User: Which surface of the target, a polysaccharide deacetylase family protein from Cyanophyceae, does this 63-residue minibinder cover?

Target: MMYHDILPVKQVPYDLTPTELRQHFEQIKSSQVTPISLDRLMDHLRTGSLLPEKPILLTFDDGYGGHYRYAYPLLKEYGYPAVFSIHTSWVGVNVGRTHVSWQELKTMAHDPLVTIASHSKTHPALTRLSNQKLAQEVVDSKKILEARLARPVKYFTYPYGFHDARVKQAVAKAHYLAALAYALPTERFANQSTDLLSLARFEKAQLAKVLPQAWGGAPSTQCK

Starting binder: MKKKKKIKRYFIPIEKKFIKYTRKELRELAEEFAKMRGVKGPYKIFIREKPGFWEVEIRFYEN

Backbone model:
């Protein structure tokens, strides 16, 4: 699941209020769906380790201030793991929207429920960058996050979901273990993704559609 | 009775602080997004300037 900002008063239709986010978490709970960590999903995809019958990955992009103020306390209340994808040049920037501070992000990054992923430095369309600028966005964002958080950053999330073979190679060369993208039109589950550098995600508007389809996906074959 | 076509929308908020886009570039990003999301048939792109970001909308009919 992909979530935008969480605000008491929405700025755009694709924001959620804190009350609406709670309603989404109640729907997850009542459907007996299990939010899992990205580390646990990776263990499943690499080793065939078992998942719960109805796993879901919760993701929050862009490091909005509402993620710290409203999403993070609610995740802790429900015991739900989640991924927060951070574009490093926006940390502490409060233009149009508020963004998490480095202090707030460090607090979240040391919570076992929270996985921090890189969302580049400046959130460009990576497919349009030179190789040099692409490497700066992908490599330096990892280094900045790891230095500031004192935690490994193992995962990447593509700005706008844009990627191609060259961009995936840059992400792999920077030693990310996996990367998150949008679901392809033919994908129904994240474990249908044939490439760890293009893991599918679904929009919040698809929650009711995705929950029935989020049944514990078959383990990937580890042979060959 | 004719099938009612359903309007679908994608919204792409593009923040303006670090990257300056022309309207031509914003349209090109919208076209790339539509292709990635598997939009078939005709669609329209709307670009609205907001405080701090461009709101890019892709509007199309679902068959």
């Amino acid at each position: 699941m992909m979530y935008h900002d969480i605000l008491p008063v929405k700025q755009v239709p694709y924001d959620l209020t804190p009350t609406e986010l709670r309603q989404h978490f109640e729907q997850i709970k009542s459907s007996q769906v299990t939010p899992i960590s990205l580390d646990r999903l990776m263990d499943h995809l690499r080793t065939g380790s078992l998942l719960p019958e109805k796993p879901i990955l919760l993701t929050f992009d862009d490091g909005y201030g509402g993620h710290y103020r409203y999403a993070y306390p609610l995740l802790k209340e429900y015991g739900y793991p989640a991924v927060f994808s951070i574009h490093t040049s926006w940390v502490g920037v409060n233009v149009g929207r508020t963004h998490v501070s480095w202090q707030e992000l460090k607090t979240m990054a040391h919570d076992p429920l929270v996985t921090i992923a890189s969302h580049s430095k400046t959130h460009p369309a990576l497919t349009r960058l030179s190789n040099q600028k692409l490497a700066q966005e992908v490599v330096d964002s990892k280094k900045i996050l790891e230095a500031r958080l004192a935690r490994p950053v193992k995962y990447f999330t593509y700005p706008y979901g844009f990627h191609d073979a060259r961009v995936k190679q840059a992400v792999a060369k920077a030693h990310y273990l996996a990367a998150l993208a949008y679901a392809l039109p033919t994908e129904r589950f994240a474990n249908q993704s044939t490439d760890l550098l293009s893991l599918a995600r679904f929009e919040k508007a698809q929650l009711a559609k995705v929950l029935p389809q989020a049944w514990g996906g078959a383990p990937s074959t580890q042979c060959k | 009775m004719k099938k009612k076509k359903k309007i679908k929308r994608y919204f792409i908020p593009i923040e303006k602080k670090f990257i300056k886009y022309t309207r031509k570039e914003l349209r090109e990003l919208a076209e790339e997004f539509a292709k990635m999301r598997g939009v078939k048939g005709p669609y329209k792109i709307f670009i609205r300037e907001k405080p701090g970001f461009w709101e890019v909308e892709i509007r199309f009919y679902e068959n």

Expert: A largely aromatic one, made mostly of loops. The binder's first strand and following loop lie across target Tyr14, Tyr160 and Trp90, while its helix covers target Arg128, Phe162 and Tyr182. All structures and outcomes here are computed, with no binding measured.

User: What happens with binder Glu15 to Met, Leu29 to Asp, Glu32 to Trp and Met36 to Phe?

Expert: Predicted affinity is much lower, and no reliable pose emerges. Leu29 originally packs against target Phe162, and Glu32 bonds to target Thr127 and Arg128. Burying a charge and losing those bonds may both hurt.

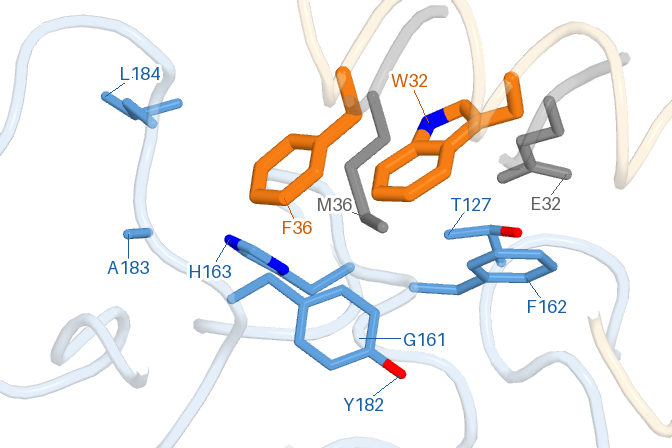
Met36 to Phe and Glu32 to Trp near target Gly161 and Phe162, with old side chains gray, new ones orange and target residues blue. Throughout, dashed lines are the polar contacts of just the one model drawn; the text goes by what most predictions agree on, which may be fewer bonds.

User: And Glu28 to Arg with Arg37 to Phe?

Expert: The modelled interaction gets far weaker, leaving the binder's placement uncertain. Both replacements remove salt bridges, to target Arg128 and Glu203 respectively, and Arg28 might repel its former partner.

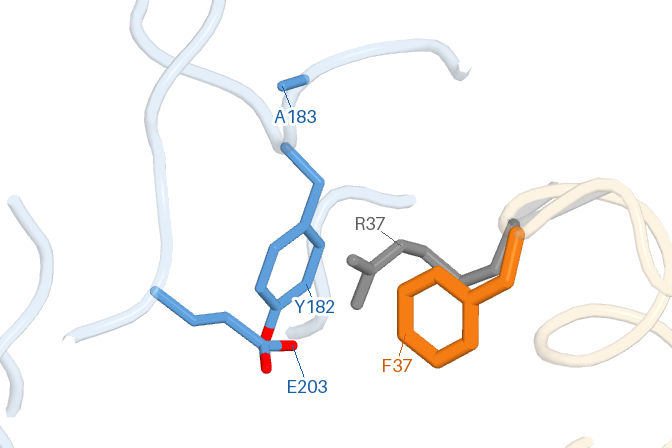
Arg37 to Phe beside target Tyr182 and Glu203.

User: What about Phe18 to Met and Glu32 to Asp?

Expert: This variant has much lower predicted affinity. Phe18 touches target Ser89, Trp90 and Thr122, whereas methionine keeps only Ser89. The shorter Asp32 retains the salt bridge but loses the hydrogen bond to target Thr127.

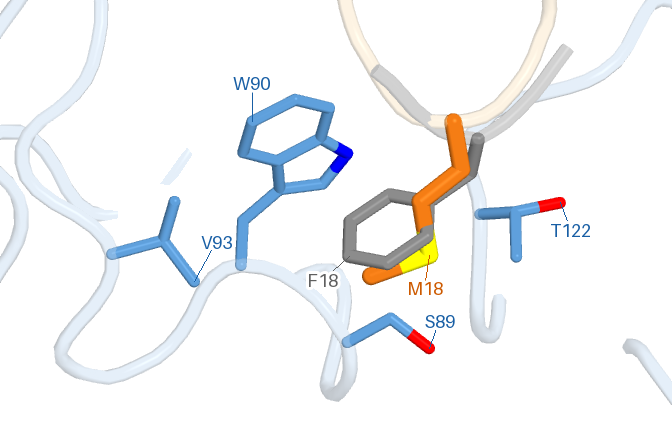
Phe18 to Met beside target Ser89, Trp90 and Thr122.

User: Leu29 to Ile and Glu32 to Gln?

Expert: The modelled interaction gets stronger, making this the baseline. Branched Ile29 adds target Ala125 to its contacts with Arg128 and Phe162. Neutral Gln32 gives up the salt bridge but still bonds to target Thr127. Binder Glu25 now pairs with target Arg128, perhaps compensating, and binder Tyr21 bonds to the backbone of target Ala125.

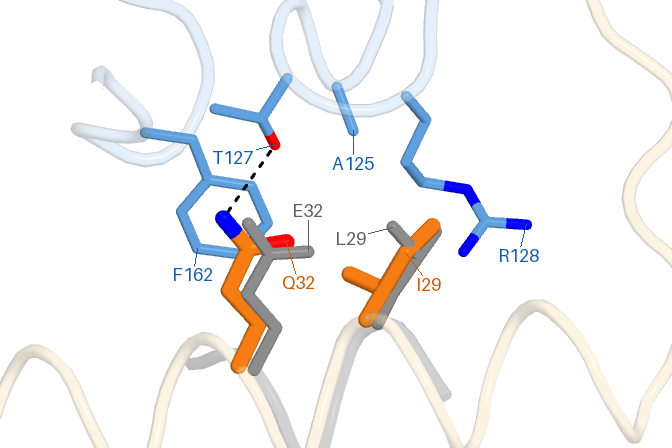
Leu29 to Ile and Glu32 to Gln among target Ala125, Thr127, Arg128 and Phe162.

User: From there, Pro13 to Leu and Met36 to Gln?

Expert: Predicted affinity is lower. Leu13 only grazes target Tyr14, where proline sits snugly. Gln36 gains a hydrogen bond to the backbone of target Gly161, but binder Arg37 loses its salt bridge and binder Glu55 its bond to Tyr14.

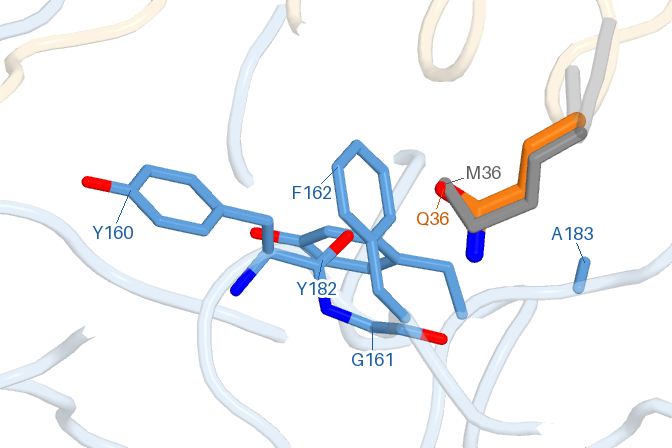
Met36 to Gln near target Gly161, Phe162 and Tyr182.

User: How do Ile12 to Trp and Glu55 to Phe fare?

Expert: They leave the modelled interaction far weaker. Trp12 still meets target Tyr160, while Phe55 trades the hydrogen bond to target Tyr14 for contact with Val12. Binder Lys8 also approaches target Lys209, a possible repulsion.

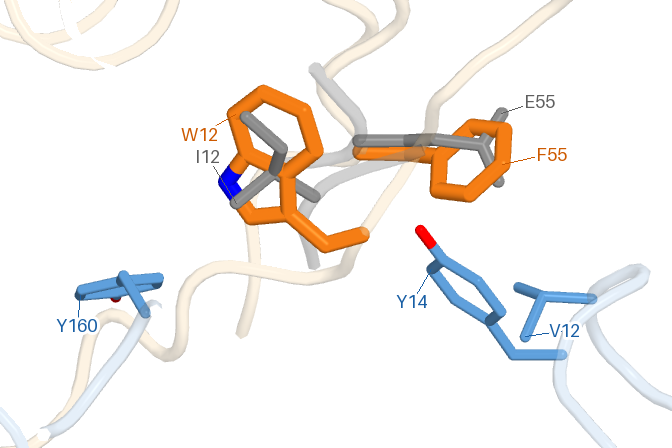
Glu55 to Phe and Ile12 to Trp near target Val12, Tyr14 and Tyr160.

User: Glu15 to Gln, Ile19 to Ala, Phe33 to Met and Glu55 to Pro?

Expert: Predicted affinity ends up much lower. Gln15 stays on target Trp90, and Met33 keeps its aromatic neighbours while adding target Tyr160. However, little Ala19 loses target Thr122 and Pro124, and Pro55 loses target Tyr14 and may distort its strand.

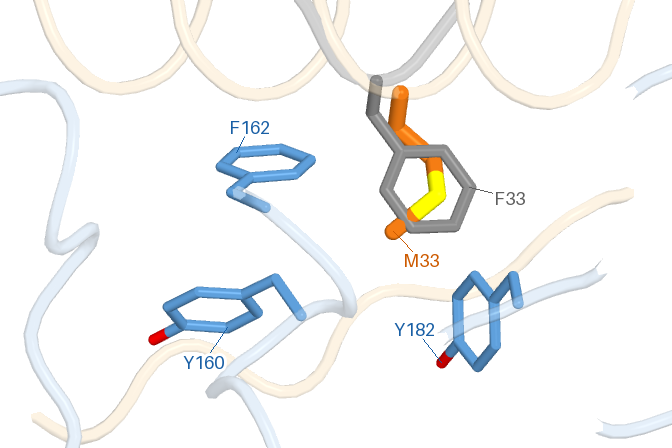
Phe33 to Met among target Tyr160, Phe162 and Tyr182.

User: Consider Phe11 to Tyr, Pro13 to Leu, Phe33 to Glu and Arg37 to Met.

Expert: The modelled interaction is far weaker, without a trustworthy pose. In the baseline, positions 11 and 13 cover target Tyr14, and positions 33 and 37 cover target Tyr182. Replacing Phe33's ring with a charge is a plausible cause, though it isn't isolated.

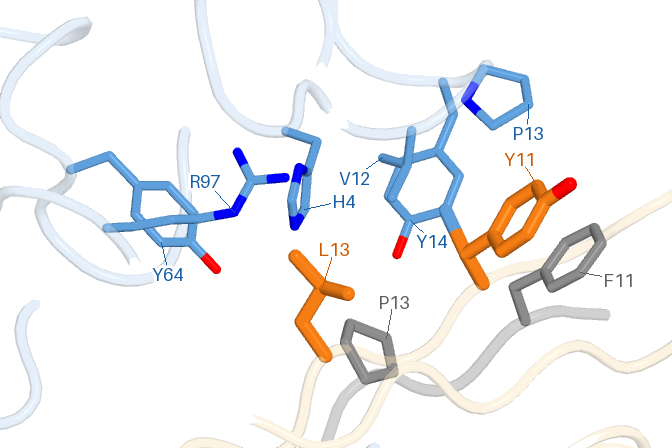
Pro13 to Leu and Phe11 to Tyr around target Pro13 and Tyr14.

User: Phe11 to Tyr, Lys17 to Leu, Ile29 to Leu and Glu55 to Leu?

Expert: Predicted affinity is about the same, so the baseline stays. Tyr11 adds target Pro13, and Leu55 packs against target Val12 and Tyr14 instead of hydrogen bonding. Leu17 loses target Val93, and Leu29 keeps only target Arg128. Gains and losses may cancel.

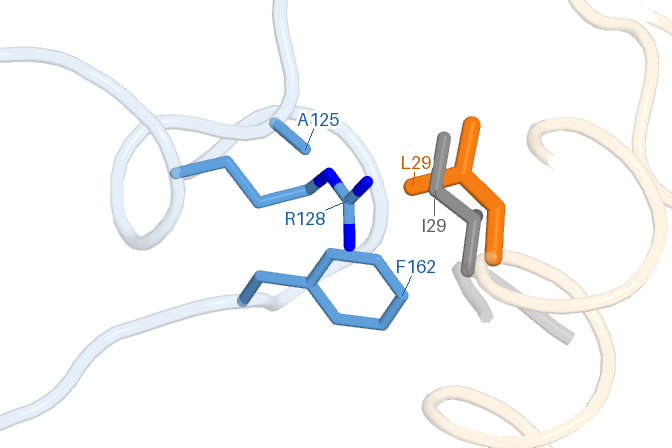
Ile29 to Leu near target Ala125, Arg128 and Phe162.

User: What of Phe18 to Asn with Gln32 to Glu?

Expert: The modelled interaction becomes much weaker. Small, polar Asn18 loses target Trp90 and scarcely reaches Ser89 and Thr122. Glu32 preserves glutamine's contacts, so the missing ring is the likelier cause.

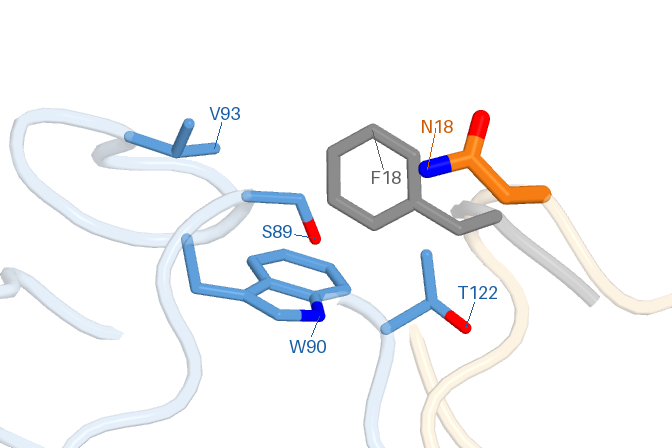
Phe18 to Asn beside target Ser89, Trp90 and Thr122.

User: Lys17 to Arg, Phe18 to Leu, Arg37 to Asn and Gly38 to Tyr?

Expert: Predicted affinity is far lower, and the pose is unreliable. The replacements alter residues covering target Trp90, remove the salt bridge to target Glu203, and add bulk where glycine skims target Pro185. Any could contribute.

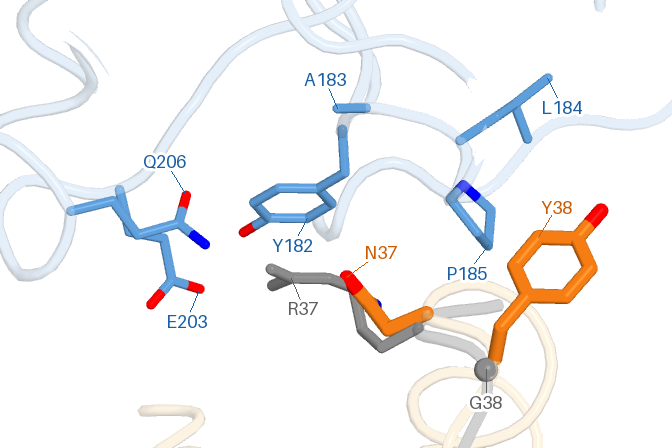
Arg37 to Asn and Gly38 to Tyr near target Tyr182, Pro185 and Glu203.

User: Lys6 to Asp and Ile14 to Leu?

Expert: The modelled interaction gets weaker. Position 6 makes no lasting contact either way, and Leu14, like isoleucine, touches target Tyr160. Contacts with target Ala125 and Arg128 fade elsewhere, for no evident local reason.

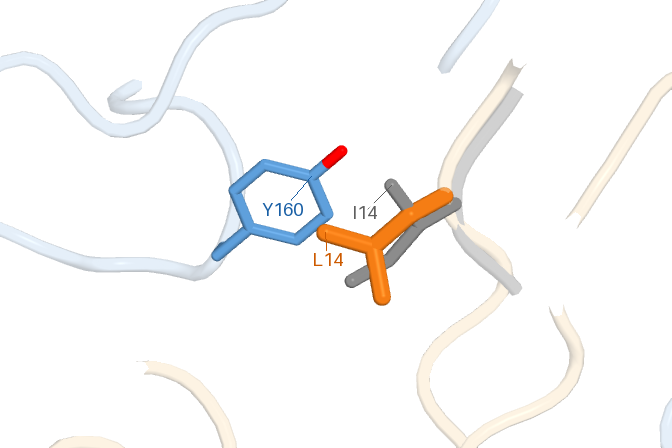
Ile14 to Leu against target Tyr160.

User: And Ile14 to Gln with Gln32 to Glu?

Expert: Much lower predicted affinity results. Polar Gln14 leaves target Tyr160, and Glu32 swaps the bond to target Thr127 for a salt bridge with Arg128. The binder shifts, losing loop contacts with target Trp90 and Thr122, which suggests Ile14 helps seat it.

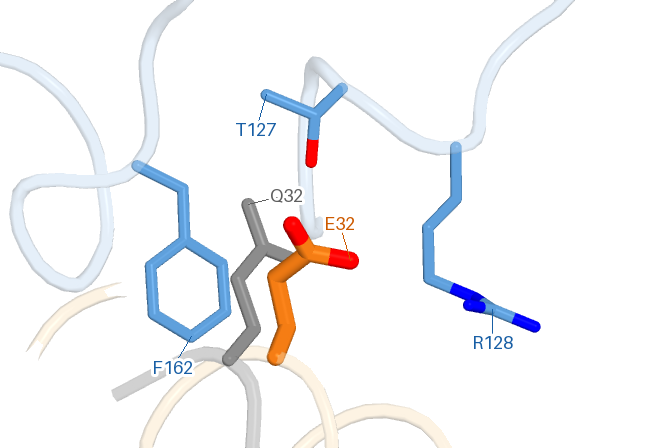
Gln32 to Glu near target Thr127, Arg128 and Phe162.

User: Pro13 to Leu, Met36 to Gln, Arg37 to Met and Phe53 to His?

Expert: Predicted affinity is higher, and this variant becomes the baseline. Leu13 packs against target Tyr14 and Arg97, and Gln36 bonds to the backbone of target Tyr160. Met37 stays on target Tyr182 without the salt bridge, while His53 loses a faint touch on target Val12. Leu13 and Gln36 alone give a weaker modelled interaction, so Met37, His53 or both appear to make the difference.

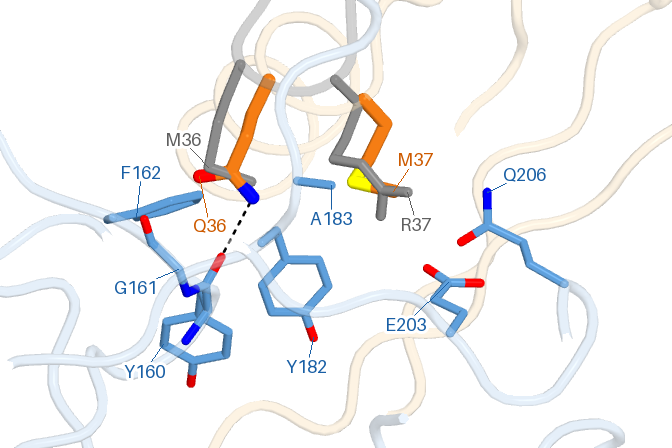
Met36 to Gln and Arg37 to Met near target Tyr160, Tyr182 and Glu203.

User: On that baseline, Ile19 to Arg and Glu55 to Arg?

Expert: The modelled interaction gets far weaker. Neither arginine settles against the target, so packing on its Pro124 and Val12 disappears. These small nonpolar patches probably offer little to a long, positive side chain.

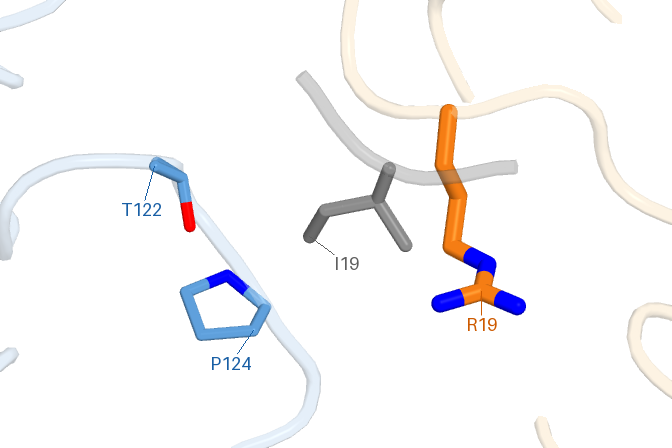
Ile19 to Arg near target Thr122 and Pro124.

User: Ile14 to Val, Phe18 to Asn, Ile29 to Val and Gln32 to Pro?

Expert: Predicted affinity is much lower, with no dependable pose. Side chains that cover target Tyr160, Trp90 and Ala125 all shrink. Proline cannot make glutamine's bond to target Thr127 and may kink the helix.

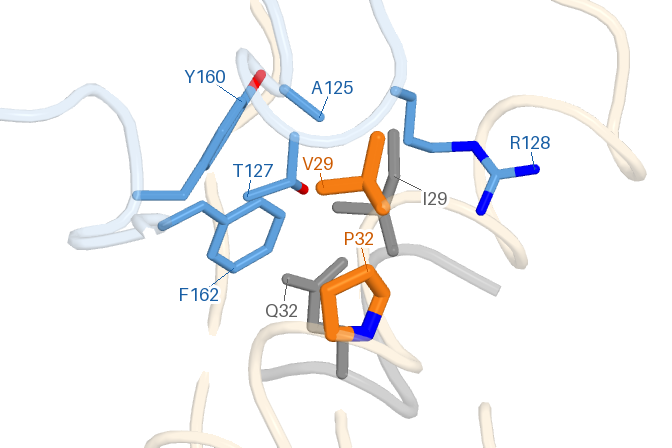
Ile29 to Val and Gln32 to Pro near target Ala125, Thr127 and Phe162.

User: Tyr10 to Lys and Gln32 to Tyr?

Expert: Here the modelled interaction is far weaker and the binder's position doubtful. Tyr10 only brushes target Glu203, while Gln32 contacts target Thr127 and Phe162, where a rigid ring may fit poorly.

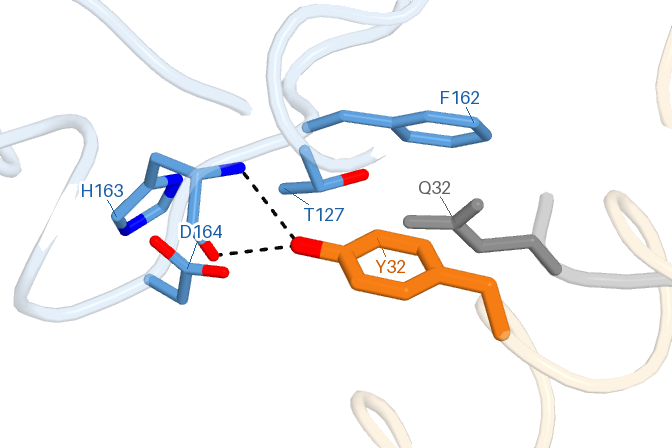
Gln32 to Tyr near target Thr127 and Phe162.

User: Which design is best overall?

Expert: The one carrying Leu13, Ile29, Gln32, Gln36, Met37 and His53. Its predicted affinity is much higher than the starting design's, and its interface is modelled with confidence.

Final binder: MKKKKKIKRYFILIEKKFIKYTRKELREIAEQFAKQMGVKGPYKIFIREKPGHWEVEIRFYEN

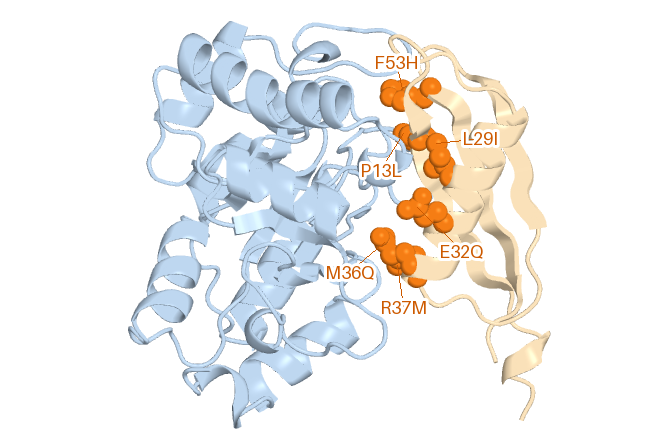
The final complex, with the target pale blue, the binder pale orange and side chains differing from the start as orange spheres.

User: What does this target want from a binder?

Expert: The predictions favor broad nonpolar cover, though the replacements come in groups, so individual preferences are inferences. Along the binder's strand, that means Phe11 and Leu13 on target Tyr14, and Ile12 and Ile14 on target Tyr160. In the loop, it means aromatic Phe18 against target Trp90 and Ile19 against target Pro124.

In the helix, they favor hydrophobic Ile29, Phe33 and Met37 over target Ala125, Phe162 and Tyr182. Neutral amides at 32 and 36 supply hydrogen bonds to target Thr127 and the Tyr160 backbone, while Glu25 and Glu28 pair with target Arg128.

The predictions argue against smaller or polar side chains at binder positions 14, 18 and 19, charges at 29 and 33, arginine at 28, and proline or bulky rings at 32.